Editing a nanobody against GAR1

This site poses a mixed chemical problem: a binder has to cover hydrophobic side chains, satisfy the backbone of an exposed β-strand, and accommodate the polar and charged groups around them. The target is GAR1, a subunit of the H/ACA ribonucleoprotein complex, from Methanohalophilus, and the binder is a 126-residue nanobody (VHH). All structures and binding outcomes here are computational predictions, and none comes from an assay.

Target sequence: MKRLGTVSSIDGQGKLVIRAAEGLTSGSLKDLPRIGSVVMDQKVKRIGKVSSVIGPVSSPYVVVKVAKSVSFSELKACVNQKLYVK

Starting nanobody: QVQLQESGGGLVQAGGSLRLSCAASGNTFSSYDFGWYRQAPGKERELVASINTNGRTLYADSVKGRFTISRDNAKNTVYLQMNSLKPEDTAVYYCAAAKPGPLPNSVFIMSADQYWGQGTQVTVSS

In silico complex, binder last:
């Protein structure tokens, strides 16, 4: 389980915007999280899947489409929390 | 829906230049971000350059200073000017379009909902 980064916000579509962890990438697409990767919290609860990656390449942001099983209160609790990828 | 058609690929000697064009059809060109990607034989598809609706750009390190992405909203066309070409630039080049991401003035690297062109071959001989 690899650290993805810290949730910075929830967008207008209810997706999580994550500031990628330091060292996650050096500008190669191979180092970036893949679209569709399963995203989990510290307790290994499934939060959603990676839906997009946006620049800059050296410090990317990751957008996560949240799983339907995640309640609204759980979604809000993710802000400022670390998330992980398998 | 947006449809993308690339042109301008071909064979060129190392050190030469090519200009790729991506014509976008549809009434919403100005509301899309665009990118150029490439895939060499045996390699994964990689981002080359992207440009957002405000003209902000992002380049892969391997092409910085040699390639320039631009957009012409009046012609519904995205360009990739490729200078100082090297044999390692040989690949199929793809134009892609995506709606802007959630962060203001960001540029996309990859998205689940990208529209893709069919690609144009660029071959750089030594």
């Amino acid at each position: 389980m690899k650290r993805l980064g810290t949730v910075s916000s929830i967008d207008g579509q209810g997706k999580l915007v994550i500031r990628a962890a330091e060292g996650l990438t050096s500008g190669s697409l191979k180092d970036l999280p893949r679209i569709g990767s399963v995203v989990m919290d510290q307790k290994v609860k499934r939060i959603g899947k990676v839906s997009s990656v946006i620049g800059p390449v050296s410090s990317p942001y990751v957008v996560v489409k949240v799983a339907k099983s995640v309640s609204f209160s759980e979604l809000k609790a993710c802000v400022n929390q670390k998330l992980y990828v398998k | 829906q947006v449809q993308l058609q690339e042109s301008g690929g071909g064979l060129v000697q190392a050190g030469g230049s090519l200009r790729l064009s991506c014509a976008a059809s549809g009434n919403t060109f100005s509301s899309y971000d665009f990118g150029w990607y490439r895939q060499a034989p045996g390699k994964e598809r990689e981002l080359v350059a992207s440009i957002n609706t405000n003209g902000r750009t992002l380049y892969a390190d391997s092409v910085k200073g040699r390639f320039t992405i631009s957009r012409d909203n009046a012609k519904n066309t995205v360009y990739l000017q490729m200078n100082s070409l090297k044999p390692e630039d040989t690949a199929v080049y793809y134009c892609a379009a995506a709606k802007p991401g959630p962060l203001p003035n960001s540029v996309f690297i990859m998205s689940a909902d990208q529209y893709w062109g069919q690609g144009t071959q660029v071959t750089v001989s030594s």

Residues are numbered sequentially along each chain, not by an antibody scheme, so every position above 100 belongs to the binder.

In the starting model, CDR3 supplies most of the interface. Its V107, I109, M110 and A112 form backbone hydrogen bonds along the target strand from S51 to G55, while the side chains of I109 and M110 meet target residues including L32, I35 and V53. Earlier in the loop, P102 and L103 cover a patch made of target D11, V17, I54, Y61 and V63. Binder L58, in CDR2, lies against target P56 and V57, and framework residues E44, E46 and L47 reach target L29 and K30. Each trial edits the best design so far, called the reference, and is compared with it.

Trial 1. S111->D is predicted to improve binding. The CDR3 serine only grazes target I35, S51 and S52, whereas the aspartate makes a hydrogen bond to S52. A short carboxylate is a good acceptor for a serine hydroxyl, which may explain the gain. Other contacts shift too: the backbone of binder M110 bonds to target S52, binder E44 forms a salt bridge with target R34, and binder L103 loses target I54. The design with D111 becomes the reference.

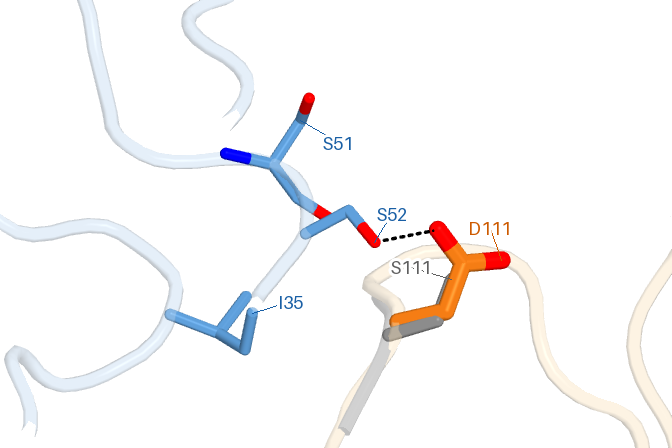
S111->D beside target I35, S51 and S52, with the old side chain gray, the new one orange and the target's residues blue. Dashes in these pictures mark polar contacts in a single prediction; a bond that most other predictions lack is treated as absent in the text.

Trial 2. With L103->I, binding is predicted to improve. Both side chains rest against target V17 and Y61, so the contacts do not explain the difference. Isoleucine keeps the size and hydrophobicity of leucine but branches closer to the backbone, and might fit this patch better or restrain the loop. I103 is carried forward.

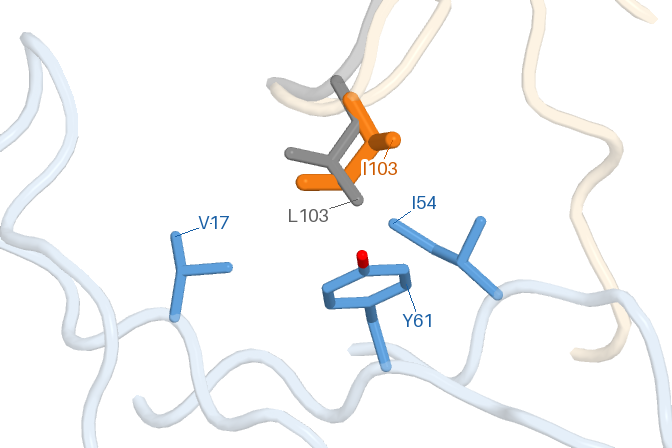
L103->I with target V17, I54 and Y61.

Trial 3. G101->L + D111->V is predicted to impair binding greatly. The leucine settles against target I54, which the glycine only brushes. The valine cannot make the aspartate's hydrogen bond to target S52 and has only marginal contact nearby. Binder M110 gains target V53, but binder P102 loses target V17 and binder L47 loses target L29. Both the missing hydrogen bond and the disturbance at P102 are plausible costs, and this pair cannot separate them. Neither edit is kept.

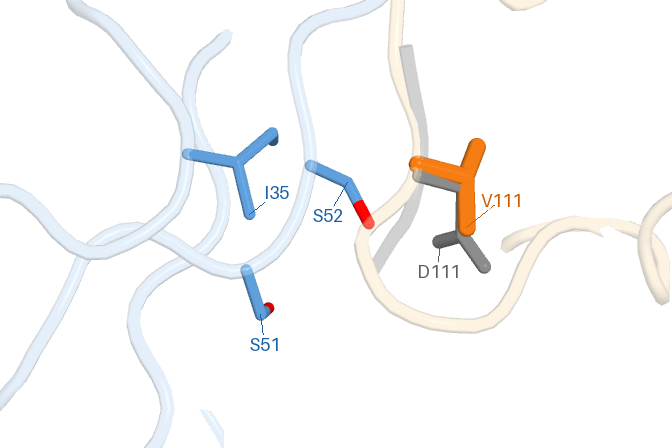
D111->V with target I35, S51 and S52.

Trial 4. The edit G101->W is predicted to impair binding. The large indole spreads over target D11, V17, I54 and V63, far more surface than glycine reaches. Its neighbor in the binder, P102, loses V17, I54 and V63 at the same time. The tryptophan therefore seems mostly to take over surface that is already covered, possibly at a cost to the loop's shape. G101 stays in the reference.

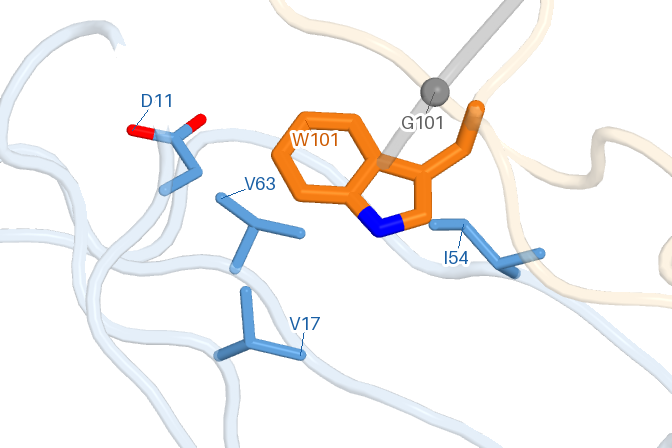
G101->W with target D11, V17, I54 and V63.

Trial 5. I103->H is predicted to impair binding severely. Isoleucine lies against target V17 and Y61, while histidine keeps only a faint touch on Y61. Binder P102 also loses target I54 and V63, although binder M110 gains target V53. A flat, polar imidazole is probably a poor partner for a patch that accepts both leucine and isoleucine. The reference keeps I103.

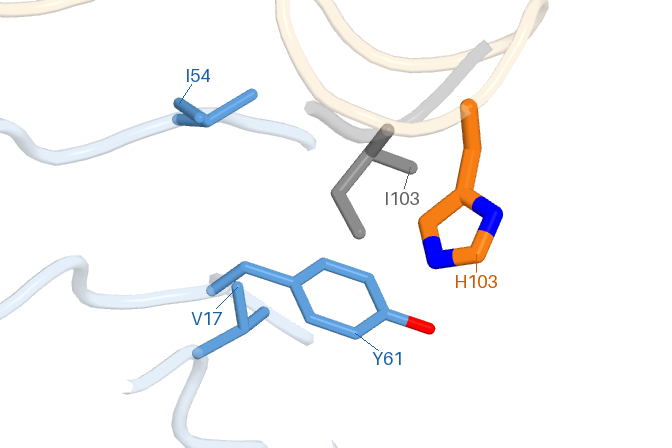
I103->H with target V17, I54 and Y61.

Trial 6. For D111->R, the prediction is impaired binding. Arginine still lies against target S52, but the hydrogen bond is gone. The edit reverses the charge and replaces a short acceptor with a long donor, so proximity to S52 appears to be worth less than a suitable polar pairing with it. D111 remains.

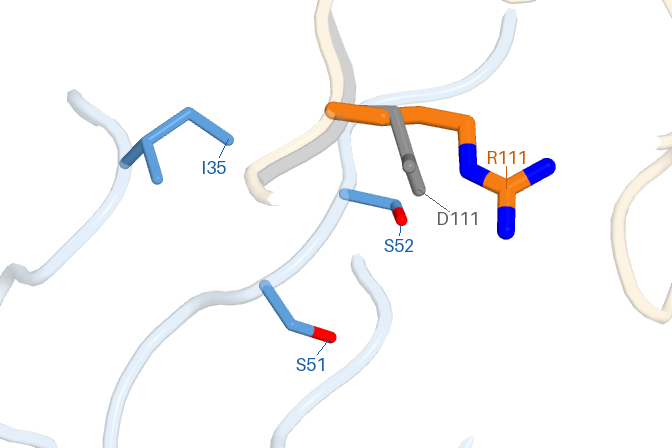
D111->R with target I35, S51 and S52.

Trial 7. I109->F is predicted to impair binding. In the reference, this isoleucine sits among target L29, L32, V53, I54 and G55, with its backbone bonded to V53. Phenylalanine preserves that bond and the contacts with L29, L32 and V53, but gives up I54 and G55. Binder L47 also loses target L29. The rigid ring is hydrophobic enough, but apparently cannot follow the contour of the site as well. The edit is discarded.

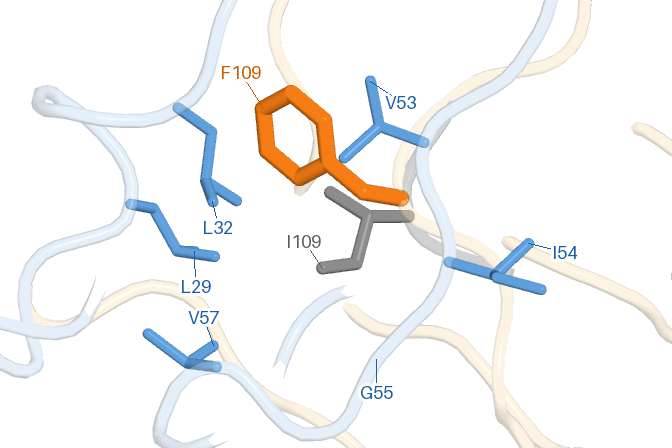
I109->F with target L29, L32, V53, I54, G55 and V57.

Trial 8. Together, L58->I + D111->S are predicted to impair binding. In CDR2, isoleucine hardly reaches target V57, which leucine contacts well. In CDR3, the return to serine removes the side-chain hydrogen bond to target S52. Target I54 gains binder I103 and S106 as neighbors and loses binder P102. Trial 1 suggests that losing the aspartate accounts for at least part of the decline, leaving the effect of I58 alone uncertain. The reference is unchanged.

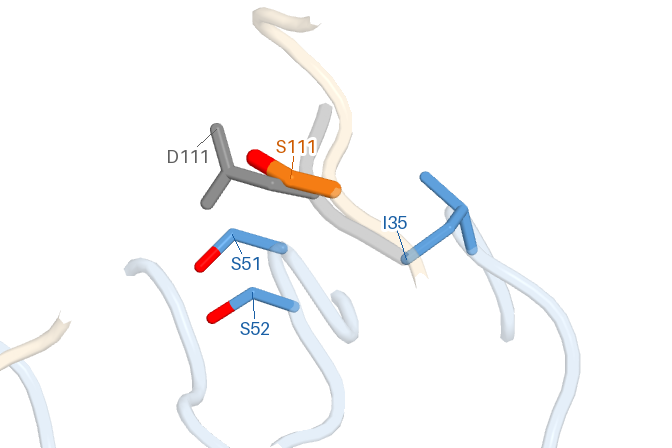
D111->S with target I35, S51 and S52.

Trial 9. Binding is predicted to be impaired by I109->L. Leucine keeps the backbone bond to target V53 and contacts V53, I54 and G55, but trades target L29 and L32 for V57. Binder M110 gains target V53. Because the two isomers are alike in size and hydrophobicity, shape is the likely cause: phenylalanine lets go of one side of this site, and leucine lets go of the other. I109 is retained.

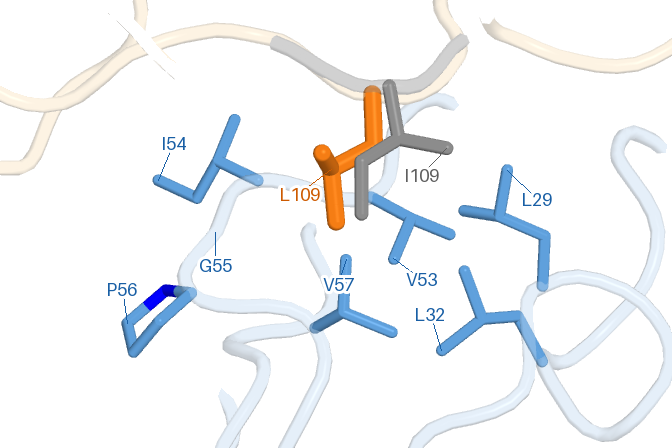
I109->L with target L29, L32, V53, I54, G55, P56 and V57.

Trial 10. D111->F is predicted to impair binding sharply. The variant cannot be placed reliably on the target, so there are no new contacts to interpret. Phenylalanine has no group that could replace the hydrogen bond to target S52, and its bulk may be hard to fit between binder residues that pair with the target strand. It is not adopted.

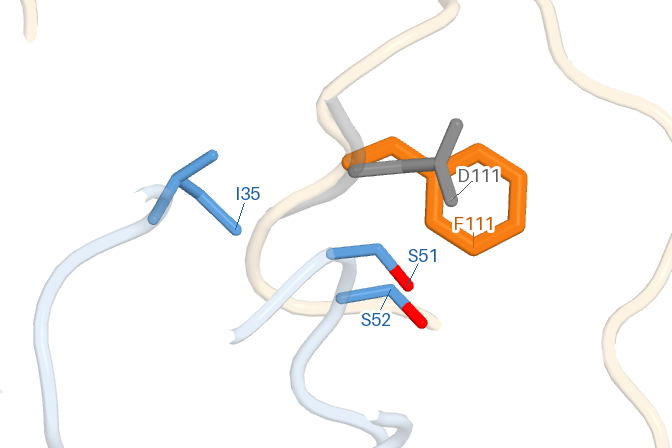
D111->F with target I35, S51 and S52.

Trial 11. V107->Y is predicted to impair binding by a wide margin. The backbone bond to target G55 survives, and the tyrosine adds contact with G55 and P56. Binder I103 gains target I54, and binder F108 gains target S52 and I54. These additions do not explain the decline, though a large ring might strain the loop where it meets the strand. More contact is no guarantee of a better prediction, and V107 stays.

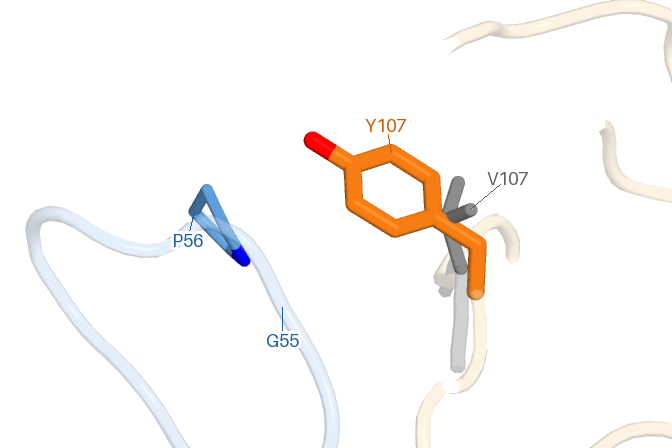
V107->Y with target G55 and P56.

Trial 12. The prediction for D111->Y is greatly impaired binding. As with phenylalanine, no trustworthy bound arrangement emerges. Tyrosine can form hydrogen bonds, but its hydroxyl sits at the far end of a ring, presumably poorly placed to replace the aspartate's bond to target S52. Both aromatics fare worse than the flexible arginine, which suggests that rigid bulk adds to the penalty. The reference keeps D111.

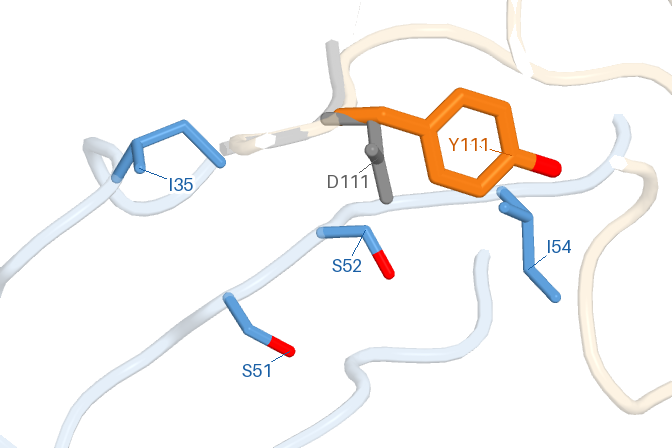
D111->Y with target I35, S51, S52 and I54.

Trial 13. M110->A is predicted to improve binding. Alanine retains both of the interactions that methionine has in the reference: contact with target I35 and a backbone bond to target V53. The contacts therefore offer no direct explanation. One inference is that a methyl group suffices here, and that the long, flexible methionine costs more to accommodate than it returns. A110 enters the reference.

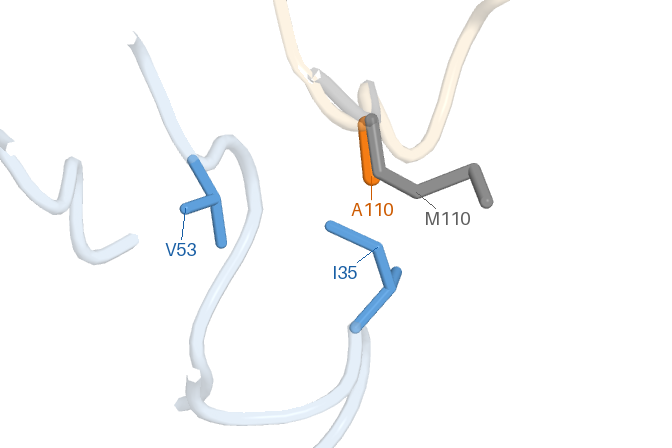
M110->A with target I35 and V53.

Trial 14. G101->E is predicted to impair binding. The glycine has no stable target contact in this reference. Glutamate reaches target I54 and V63, but brings its negative charge close to target D11, while binder P102 loses target V17 and V63. Repulsion and the displacement of P102, also seen with tryptophan, may outweigh the new contacts in this version of the loop. The edit is set aside.

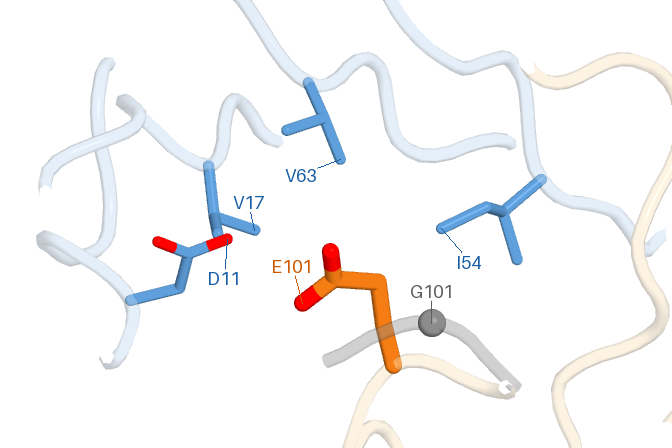
G101->E with target D11, V17, I54 and V63.

Trial 15. In combination, G101->E + F108->I are predicted to improve binding. E101 again lies against target I54 and V63, and now also against D11, with the like charges still close. Binder P102 again loses target V17 and V63. At binder position 108, isoleucine only skims target V53 and I54, just as phenylalanine does, but binder D113 gains a salt bridge with target K15. The sole sequence difference from trial 14 is F108->I, so that edit turns the result around when E101 is present, perhaps by letting the loop settle differently. It is not tested alone, and whether E101 helps or is merely tolerated remains open. Both edits are carried forward.

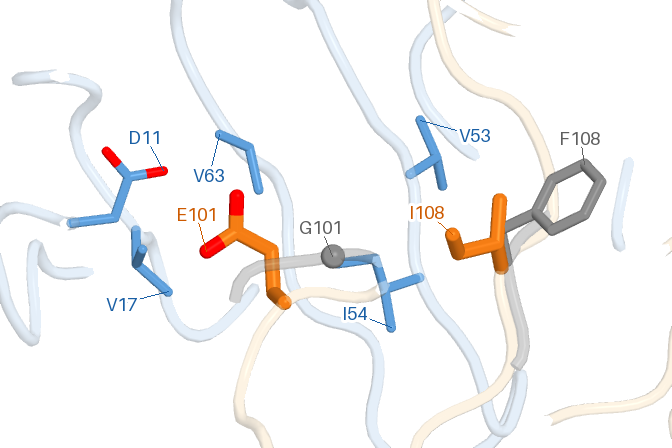
G101->E + F108->I with target D11, V17, V53, I54 and V63.

Trial 16. I109->W + A112->F is predicted to impair binding heavily. The model finds no dependable placement for this variant. In the reference, I109 fills the hydrophobic site around target L29, L32 and V53, and A112 sits against target S51. Both form backbone bonds to the strand. Large rings at these positions could obstruct that pairing, but the blame cannot be assigned to either edit. Both are dropped.

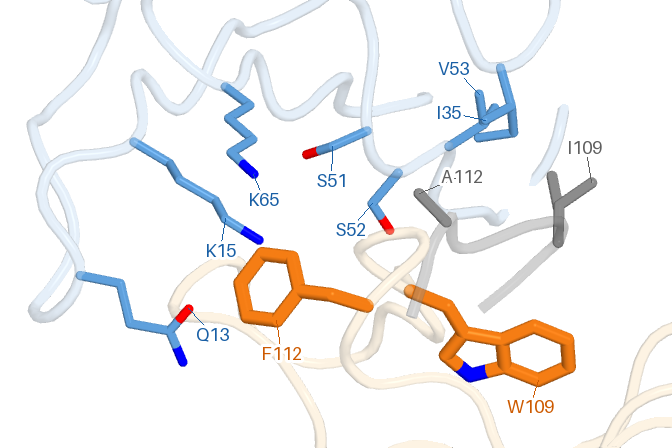
I109->W + A112->F laid onto the earlier design's pose, with target Q13, K15, I35, S51, S52, V53 and K65.

Trial 17. With I109->M, binding is predicted to be strongly impaired. Methionine keeps the backbone bond to target V53 and contacts L32, V53, I54 and G55, exchanging target L29 for V57. That modest change does not account for the size of the decline. A flexible, unbranched chain may hold this segment less firmly than β-branched isoleucine, a feature that leucine and phenylalanine also lack. The reference retains I109.

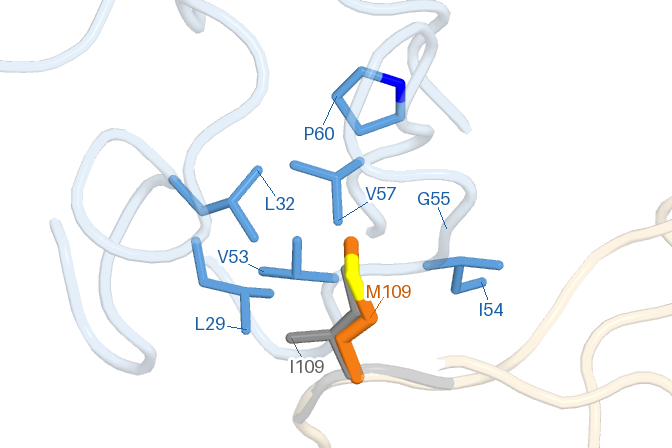
I109->M with target L29, L32, V53, I54, G55, V57 and P60.

Trial 18. L58->F is predicted to impair binding substantially. The CDR2 phenylalanine keeps target V57 and extends to target L29, while binder L47 loses L29 and binder I103 gains target I54. The ring may be crowding out an existing framework contact, although that exchange alone does not clearly explain so large an effect. L58 is kept.

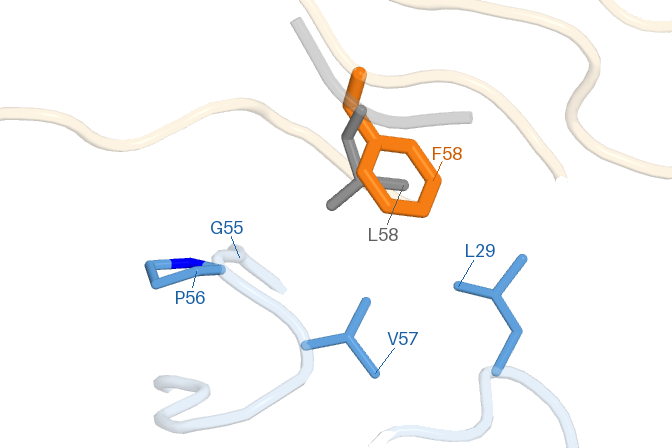
L58->F with target L29, G55, P56 and V57.

The best design overall is the reference from trial 15, carrying G101->E + L103->I + F108->I + M110->A + S111->D. It is predicted to bind far better than the starting nanobody, and its interface is modelled with confidence.

Final nanobody: QVQLQESGGGLVQAGGSLRLSCAASGNTFSSYDFGWYRQAPGKERELVASINTNGRTLYADSVKGRFTISRDNAKNTVYLQMNSLKPEDTAVYYCAAAKPEPIPNSVIIADADQYWGQGTQVTVSS

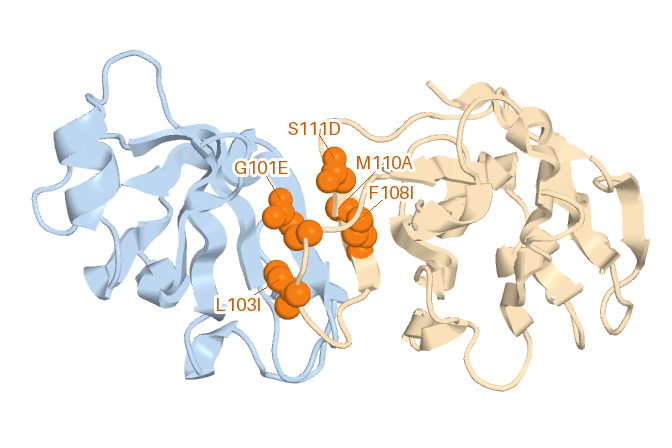
The whole final complex, with the target pale blue, the binder pale orange and the side chains that differ from the start as orange spheres.

For this target, the predictions favor a CDR3 that pairs with the strand from S51 to G55 through the backbone of binder positions 107, 109, 110 and 112, with compact side chains along it. Binder 109 does best as isoleucine, spanning target L29, L32, V53, I54 and G55. Alanine is enough at binder 110 beside target I35, and binder 111 favors aspartate, a short acceptor for target S52. Away from the strand, the preferred residues are aliphatic: isoleucine at binder 103 by target Y61, and leucine at binder 58 by target V57. Binder L47 against target L29 and the salt bridges from binder E44 to target R34 and binder D113 to target K15 complete the modelled interface, though no edit tests them directly.

The predictions disfavor aromatic replacements at binder 58, 101, 107, 109 and 111, histidine at 103, arginine at 111, and even close substitutes for isoleucine at 109. Added contact deserves caution when it displaces a neighbor from the same surface. Glutamate at binder 101 sits near the like charge of target D11 and is favored only in company with isoleucine at binder 108.